How does a small helical protein grip a surface made mostly of loops, where charged side chains, greasy patches and exposed backbone lie close together? That was the problem posed by this site on a CoA-binding protein from the Terrabacteria group, since each kind of surface calls for a different chemical partner.

The target sequence was: MSVPEELPRSLRLLRDARRIAVVAHSPRLDRPWHAIASYLDDAGYEVSLVNPALDEALGRRCYDRVQELPHAVDLVDVFRLPWETPSVAEEAVAAGAGALWLQLGIVSRRAEAIARAGGLEVVMDRCTMVDHRRLVALGERAPRAP

The starting design, a 73-residue minibinder, was: SDEEDDKQMERLFNLFLEEELKANGVTPSPEKLAKMRAKGKEIMSQFGNLSPEELKMFAKHFYENHALKILNE

Structure prediction before any mutation:
Amino acid sequence: MSVPEELPRSLRLLRDARRIAVVAHSPRLDRPWHAIASYLDDAGYEVSLVNPALDEALGRRCYDRVQELPHAVDLVDVFRLPWETPSVAEEAVAAGAGALWLQLGIVSRRAEAIARAGGLEVVMDRCTMVDHRRLVALGERAPRAP
Amino acid sequence: SDEEDDKQMERLFNLFLEEELKANGVTPSPEKLAKMRAKGKEIMSQFGNLSPEELKMFAKHFYENHALKILNE
């Protein structure tokens, strides 16, 4: 539990994260998953893409599953249908991820239960880009664009 | 076109949302219904193209997790 009056969990997770997996299942580059992955990459995170609908995006390979990533990640940033998120939570646990983050509007008590049982921190119904902007506005040390 | 697909998904979501509201005996004010529709559109924009079956499932999820909160504002 963080010290009272310090950063909310979502901001602390973004402050401390280095490697983020963006998880989507859409070939459309005009969707938020792509813009937010690009934002996080520009902000200085090591962004990996998990998207079975594409072979590559943002000049890098798209993987089919979280556990197929070549390295464990600190945060799994999820843009999947709510009923798909329990299986993503299982993948994140199997991959040894630090946190499961369900993007704005995405809520799954089942995914939350799976992730917590596997030792992951959980955030739901928040946007990583919005929260990163808040973190920067507060003057906290977050990864910067190279 | 992607624009036509997005409009079709929005129309179907709104239809299924209203069916879900009716099935649960809920008649929101026009203002609250408009808020529900706008929120649903915002959330759906994060996903790929949804089939009619998926849109019906999403409308049910939306009712349970978002529409009820709007009703209680």
């Amino acid at each position: 539990m963080s010290v009272p009056e310090e950063l909310p969990r979502s901001l602390r997770l973004l402050r401390d994260a280095r490697r983020i997996a963006v998880v989507a299942h859409s070939p459309r580059l005009d969707r938020p998953w792509h813009a937010i992955a690009s934002y996080l990459d520009d902000a200085g995170y090591e962004v990996s893409l998990v998207n079975p609908a594409l072979d590559e995006a943002l000049g890098r390979r798209c993987y089919d599953r979280v556990q197929e990533l070549p390295h464990a990640v600190d945060l799994v940033d999820v843009f999947r249908l709510p009923w798909e998120t329990p299986s993503v939570a299982e993948e994140a646990v199997a991959a040894g991820a630090g946190a499961l983050w369900l993007q704005l509007g995405i809520v799954s008590r089942r995914a939350e239960a799976i992730a917590r049982a596997g030792g992951l921190e959980v955030v739901m119904d928040r946007c990583t880009m919005v929260d990163h902007r808040r973190l920067v506005a507060l003057g906290e040390r977050a990864p910067r664009a190279p | 076109s992607d624009e036509e697909d997005d409009k079709q998904m929005e129309r179907l979501f709104n239809l299924f949302l209203e069916e879900e509201l009716k099935a649960n005996g809920v008649t929101p004010s026009p203002e609250k219904l408009a808020k529900m529709r706008a929120k649903g559109k915002e959330i759906m924009s994060q996903f790929g193209n949804l089939s009619p079956e998926e849109l019906k499932m999403f409308a049910k999820h939306f009712y349970e997790n978002h529409a009820l909160k709007i009703l209680n504002e």

The target offered a charged loop carrying R28, D30 and R31, a largely hydrophobic stretch from F79 to W83, and a loop from L104 to V107 with backbone groups available for hydrogen bonding. Each round made one substitution in the template, meaning the best design up to that point. All the structures and binding outcomes described here were computed predictions, and none was measured.

## Round 1: position 65

The first substitution was N to G at position 65, in the binder's third helix, where the asparagine had rested against target V107. The predicted change in binding was a large decrease, and the starting design remained the template.

The variant could not be placed on the target with confidence, so its contacts were unknown. Glycine has no side chain and tends to destabilize helices, and either property could have contributed.

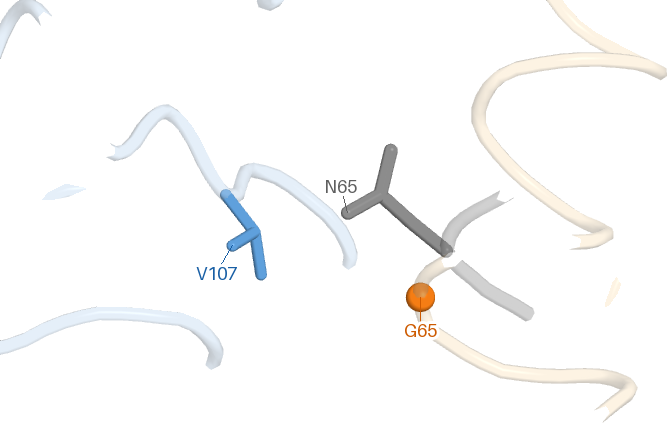
N to G at position 65 is shown near target V107, with the old side chain in gray, the new residue in orange and the target's residues in blue. These views use one predicted model apiece and draw its polar contacts as dashes; the text counts only contacts that most of the models share.

## Round 2: position 50

Next came L to K at position 50, in the loop between the binder's second and third helices. The leucine had packed against target L81. What this variant did to predicted binding was reduce it sharply, and it was dropped.

Again no reliable bound arrangement emerged. Two leucines in contact shield each other from water, and a charged lysine was probably a poor replacement in that pairing.

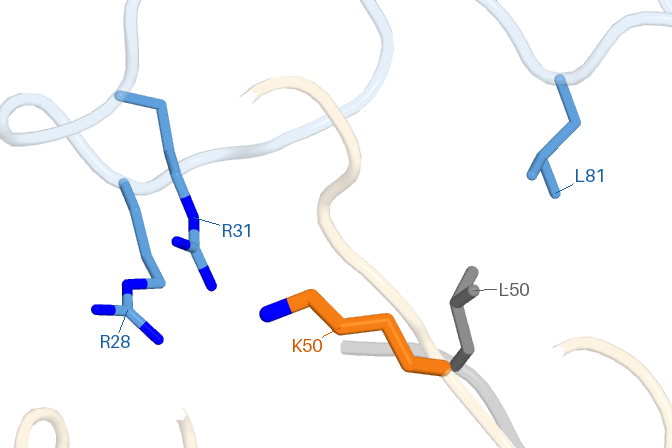
L to K at position 50 is shown with target R28, R31 and L81.

## Round 3: position 61

This round tried H to E at position 61, in the third helix. The histidine had touched target P82 and hydrogen-bonded to the backbone of target V107. Modelled binding moved downward, so the template was kept.

The glutamate made neither contact and lay against target W83 instead. A flexible acid seemed less suited than a ring to the space between the proline and the neighbouring loop.

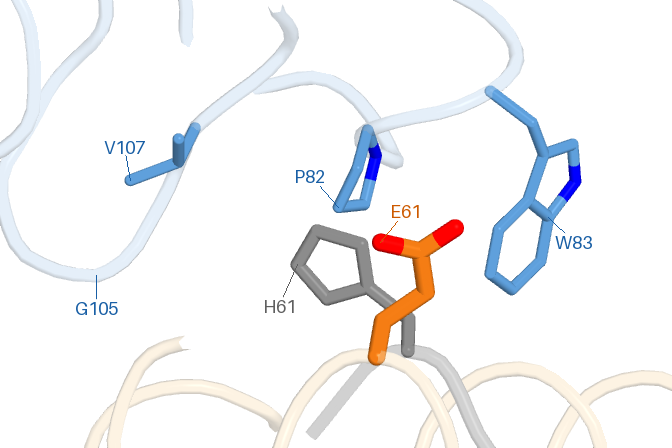
H to E at position 61 is shown with target P82, W83, G105 and V107.

## Round 4: position 46

In the second helix, Q to A at position 46 shortened a residue that had packed against target P32 and hydrogen-bonded to the backbone of target L104. In the prediction, this rendered the binder less sticky toward the target, and it was not kept.

Alanine only grazed target P32 and F79. Elsewhere, binder K69 gained a salt bridge to target D125, binder D2 was no longer close to target D30, and binder N49 lost its hydrogen bond to target R28. Losing the glutamine's fit plausibly outweighed the gains.

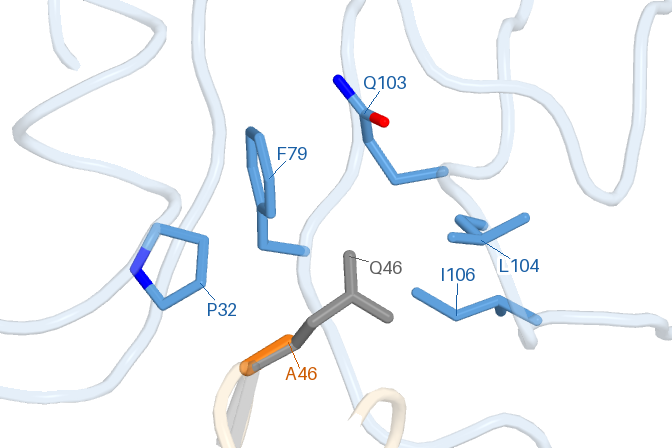
Q to A at position 46 is shown with target P32, F79 and L104.

## Round 5: position 47

The substitution F to L at position 47 altered a binder loop residue that had nestled among target R80, L81 and I106 while its backbone hydrogen-bonded to target R31. The variant was predicted to rank far below the template as a binder and was discarded.

There was no trustworthy complex to inspect. Since leucine is also hydrophobic, the result suggested that phenylalanine's size or flat ring mattered.

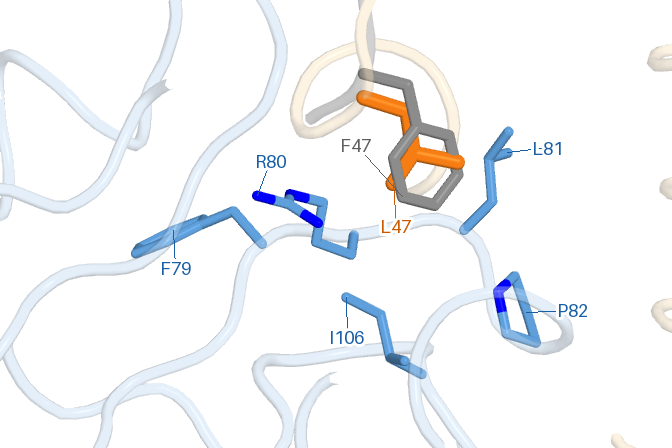
F to L at position 47 is shown among target F79, R80, L81, P82 and I106.

## Round 6: position 57

Back in the third helix, M to K at position 57 replaced a methionine that had lain against target W83. The computed change in binding was an increase, and this variant became the template.

Lysine packed against the same tryptophan, so the contacts alone did not explain the gain. Possibly its carbon chain preserved the packing while its charged tip favored the water or the aromatic face nearby.

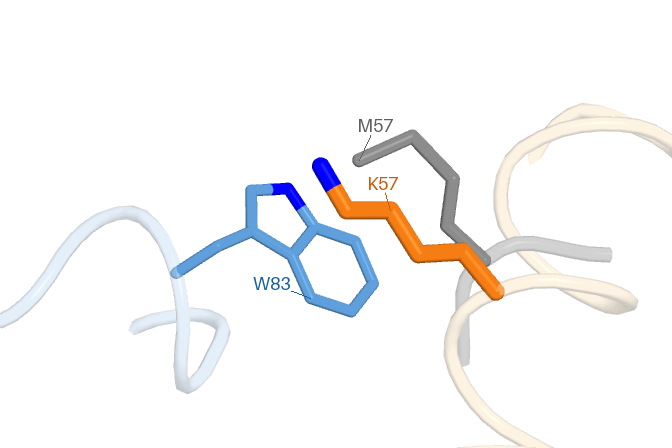
M to K at position 57 is shown beside target W83.

## Round 7: position 46

With binder K57 in place, the next substitution was Q to F at position 46. In this template the glutamine had touched target P32 and F79 and hydrogen-bonded to the L104 backbone. The effect on predicted binding was to reduce it greatly, so glutamine stayed.

Phenylalanine contacted target P32, F79, Q103 and L104, but the hydrogen bond was gone. Its rigid bulk may have fitted badly beside polar backbone, despite touching more residues.

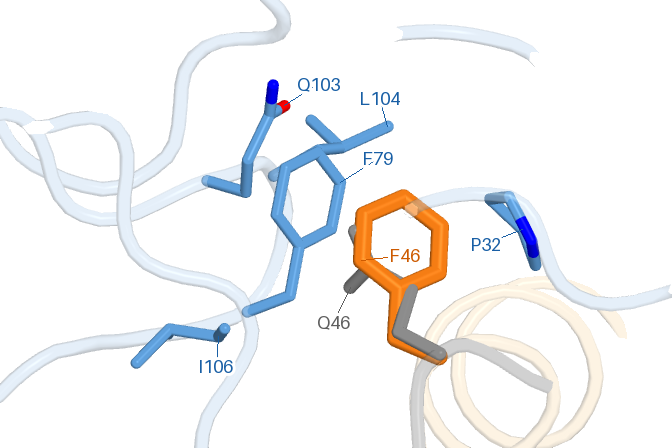
Q to F at position 46 is shown with target P32, F79, Q103 and L104.

## Round 8: position 50

Here L to N at position 50 put a small amide in place of the leucine that had met target L81. Relative to the template, modelled binding moved steeply downward, and the substitution was set aside.

Asparagine scarcely reached target L81, and binder E54 now sat near the like charge of target E84. Together with the lysine result, this pointed to a need for hydrophobic packing at this position.

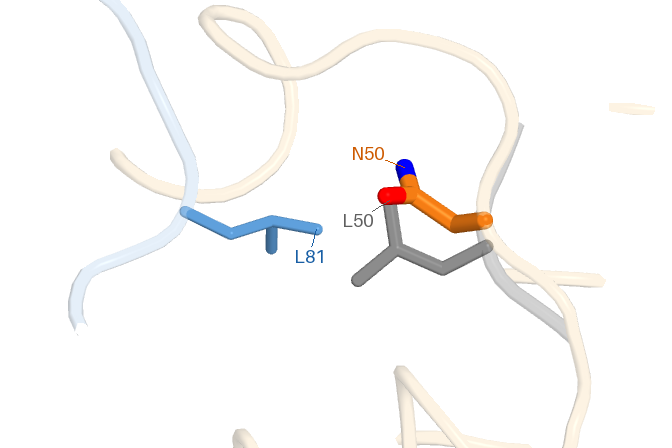
L to N at position 50 is shown beside target L81.

## Round 9: position 6

In the first helix, D to L at position 6 replaced an aspartate that had formed salt bridges with target R28 and R31. The binder was predicted to become much less sticky toward the target, and the template stood.

Leucine found no lasting partner, and binder Q46 lost its contact with target F79. The likely cost was the loss of a negative charge facing the arginines.

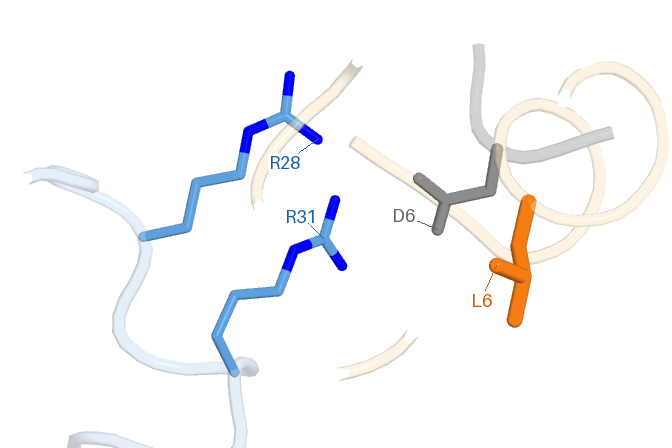
D to L at position 6 is shown with target R28 and R31.

## Round 10: position 6

The substitution D to Y at position 6 exchanged the same salt-bridging aspartate for an aromatic residue. The resulting binder was expected to rank well below the template and was not carried forward.

Tyrosine can stack against arginine, but here it made no stable target contact. Packing also disappeared between binder D2 and target R28, and between binder Q46 and target F79. A ring apparently could not stand in for the charge.

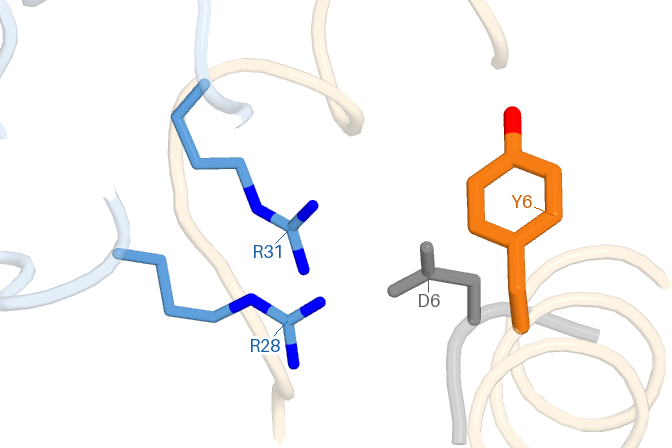
D to Y at position 6 is shown with target R28 and R31.

## Round 11: position 54

In the third helix, E to G at position 54 removed a side chain that had leaned on target W83. The predicted change in binding was a decrease, so glutamate was retained.

Glycine made only glancing contact with the tryptophan. Charged residues can pack through their carbon atoms, and losing that surface, perhaps along with some helix stability, probably accounted for the drop.

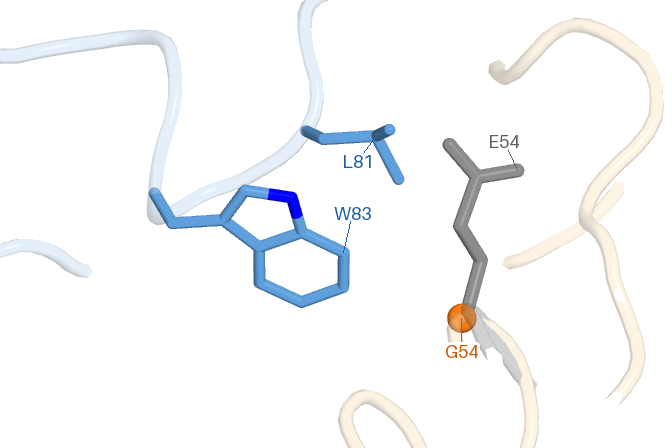
E to G at position 54 is shown with target L81 and W83.

## Round 12: position 61

This round made the substitution H to M at position 61, where the template's histidine had rested on target P82. What methionine did to computed binding was weaken it, and the template was unchanged.

The new side chain touched both P82 and W83 of the target. As with glutamate, reaching the tryptophan brought no net benefit, which hinted that a ring with a polar group suited this spot better than a flexible chain.

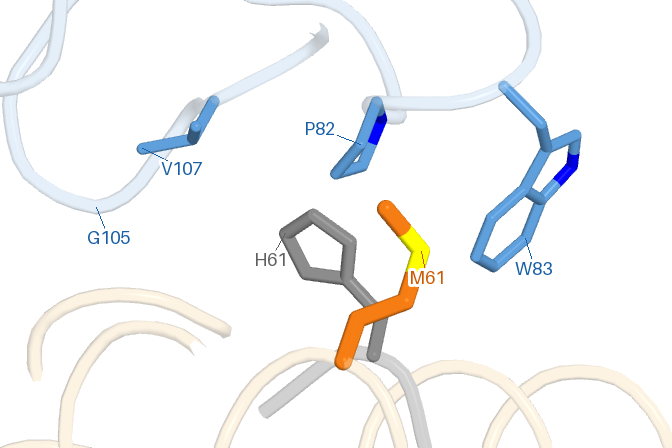
H to M at position 61 is shown with target P82, W83, G105 and V107.

## Round 13: position 6

With D to R at position 6, the charge that had paired with target R28 and R31 was reversed. In the model, binding moved downward, and aspartate stayed.

Arginine held no consistent target contact. Binder D2 lost its proximity to target R28 and D30, and binder Q46 no longer packed against target F79. Missing salt bridges were again the likely cause, although the contacts did not explain why reversal cost less than leucine or tyrosine had.

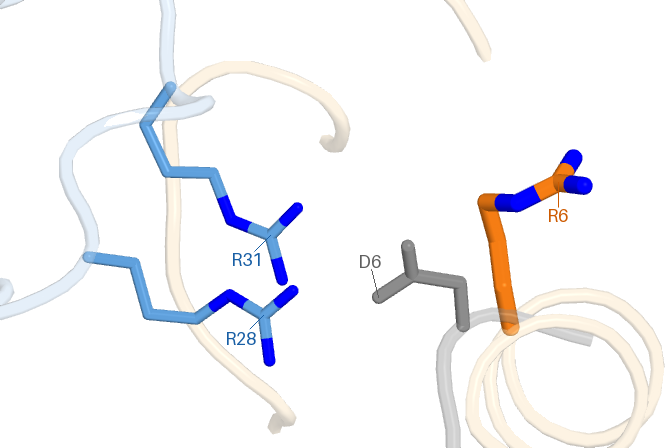
D to R at position 6 is shown with target R28 and R31.

## Round 14: position 2

Near the start of the first helix came D to Y at position 2. This aspartate had packed against target R28 and formed a salt bridge with it, while lying near the negative charge of target D30. The substitution made the binder stickier in the prediction, and Y2 joined K57 in the template.

Tyrosine kept the packing against target R28 but gave up the salt bridge. Relief of the repulsion from target D30, together with a broad ring against the arginine, may have more than repaid that loss.

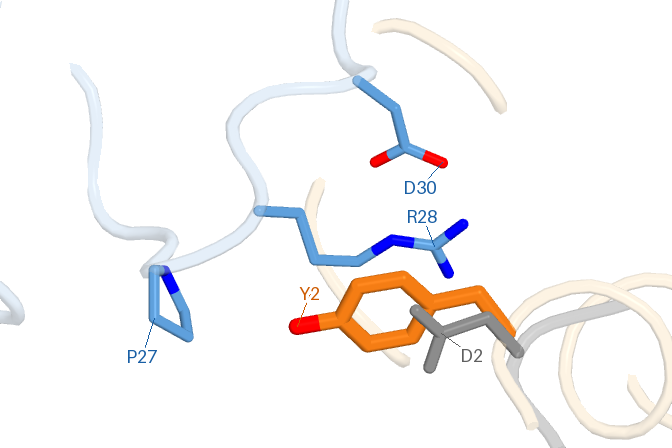
D to Y at position 2 is shown with target P27, R28 and D30.

## Round 15: position 46

The substitution Q to H at position 46 again replaced the glutamine that had contacted target P32, F79 and the L104 backbone. As a binder, this variant was predicted to fall far below the template, and it was dropped.

Histidine preserved the packing and the hydrogen bond, and binder S45 gained contact with target P32. The contacts therefore did not explain the result. With alanine and phenylalanine also disfavored, glutamine's particular geometry seemed to matter beyond the hydrogen bond alone.

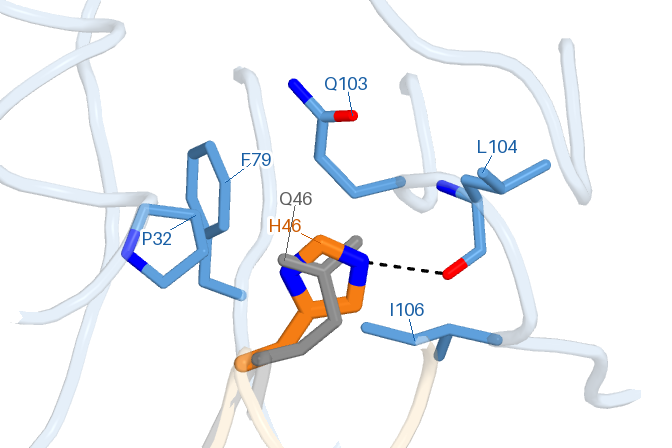
Q to H at position 46 is shown with target P32, F79 and L104.

## Round 16: position 48

In the binder's loop, G to D at position 48 added a side chain where glycine had only brushed target S26 and R31. The predicted change in binding was essentially none, and the template kept its glycine.

Aspartate hydrogen-bonded to target S26, packed against S26 and R28, and formed a salt bridge with R31. Meanwhile binder N49 lost its hydrogen bond to target R28, and binder D6 was no longer near target D30. The lost bond and the cost of stripping water from a carboxylate may have cancelled the gains.

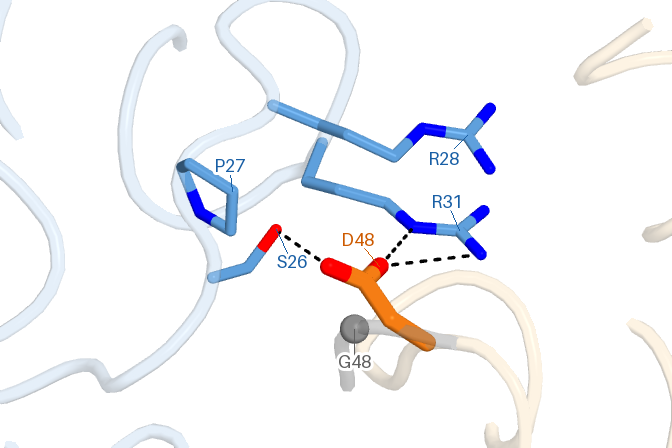
G to D at position 48 is shown with target S26, P27, R28 and R31.

## Round 17: position 61

The substitution H to Y at position 61 enlarged a ring that, in this template, had packed against target P82 and V107. Its effect on predicted binding was to improve it, and the variant became the template.

Tyrosine stayed against target P82 and hydrogen-bonded to the backbone of target G105 and V107. Binder F47 gained contact with target F79, while binder E42 and N65 lost their packing against target L104 and V107, respectively. Unlike glutamate or methionine, tyrosine seemed able both to cover the proline and to reach the loop's backbone.

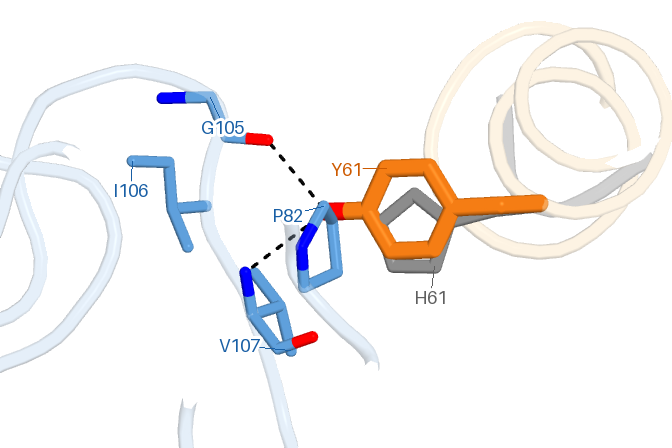
H to Y at position 61 is shown with target P82, G105, I106 and V107.

## The final design and the target's preferences

The best design overall was: SYEEDDKQMERLFNLFLEEELKANGVTPSPEKLAKMRAKGKEIMSQFGNLSPEELKKFAKYFYENHALKILNE

It carried D to Y at position 2, M to K at position 57 and H to Y at position 61. It was predicted to bind far better than the starting design, and its interface was modelled with confidence.

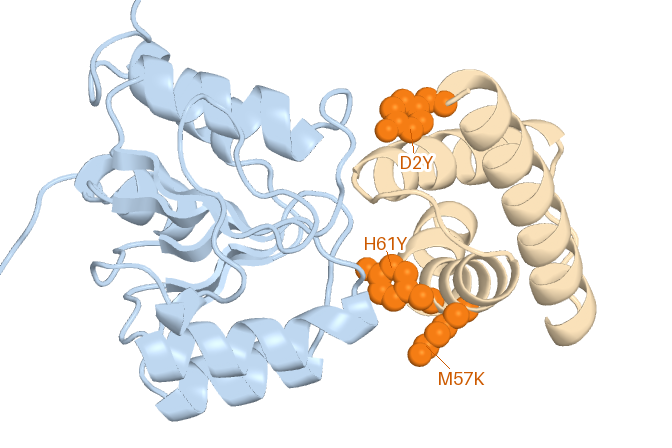
The final complex is shown with the target in pale blue, the binder in pale orange and the side chains that differ from the start as orange spheres.

At the centre of the interface, the predictions favored binder Q46 against target P32 and the L104 backbone, aromatic F47 among target F79, R80, L81 and I106, and hydrophobic L50 against target L81. Facing the charged loop, they favored an acid at binder position 6 to pair with target R28 and R31, but a neutral tyrosine at position 2, near target D30. Along the third helix, they favored binder E54 and K57 against target W83, and Y61 bridging target P82 and the backbone of G105 and V107. Binder I43, F58 and H66 also made contacts but were never varied.

The choices to avoid, by these predictions, were glycine at helical positions 54 and 65, polar residues at 50, a smaller aliphatic residue at 47, flexible chains at 61, and loss of the acid at 6. Position 46 was best left as glutamine, even when a replacement appeared to make the same contacts.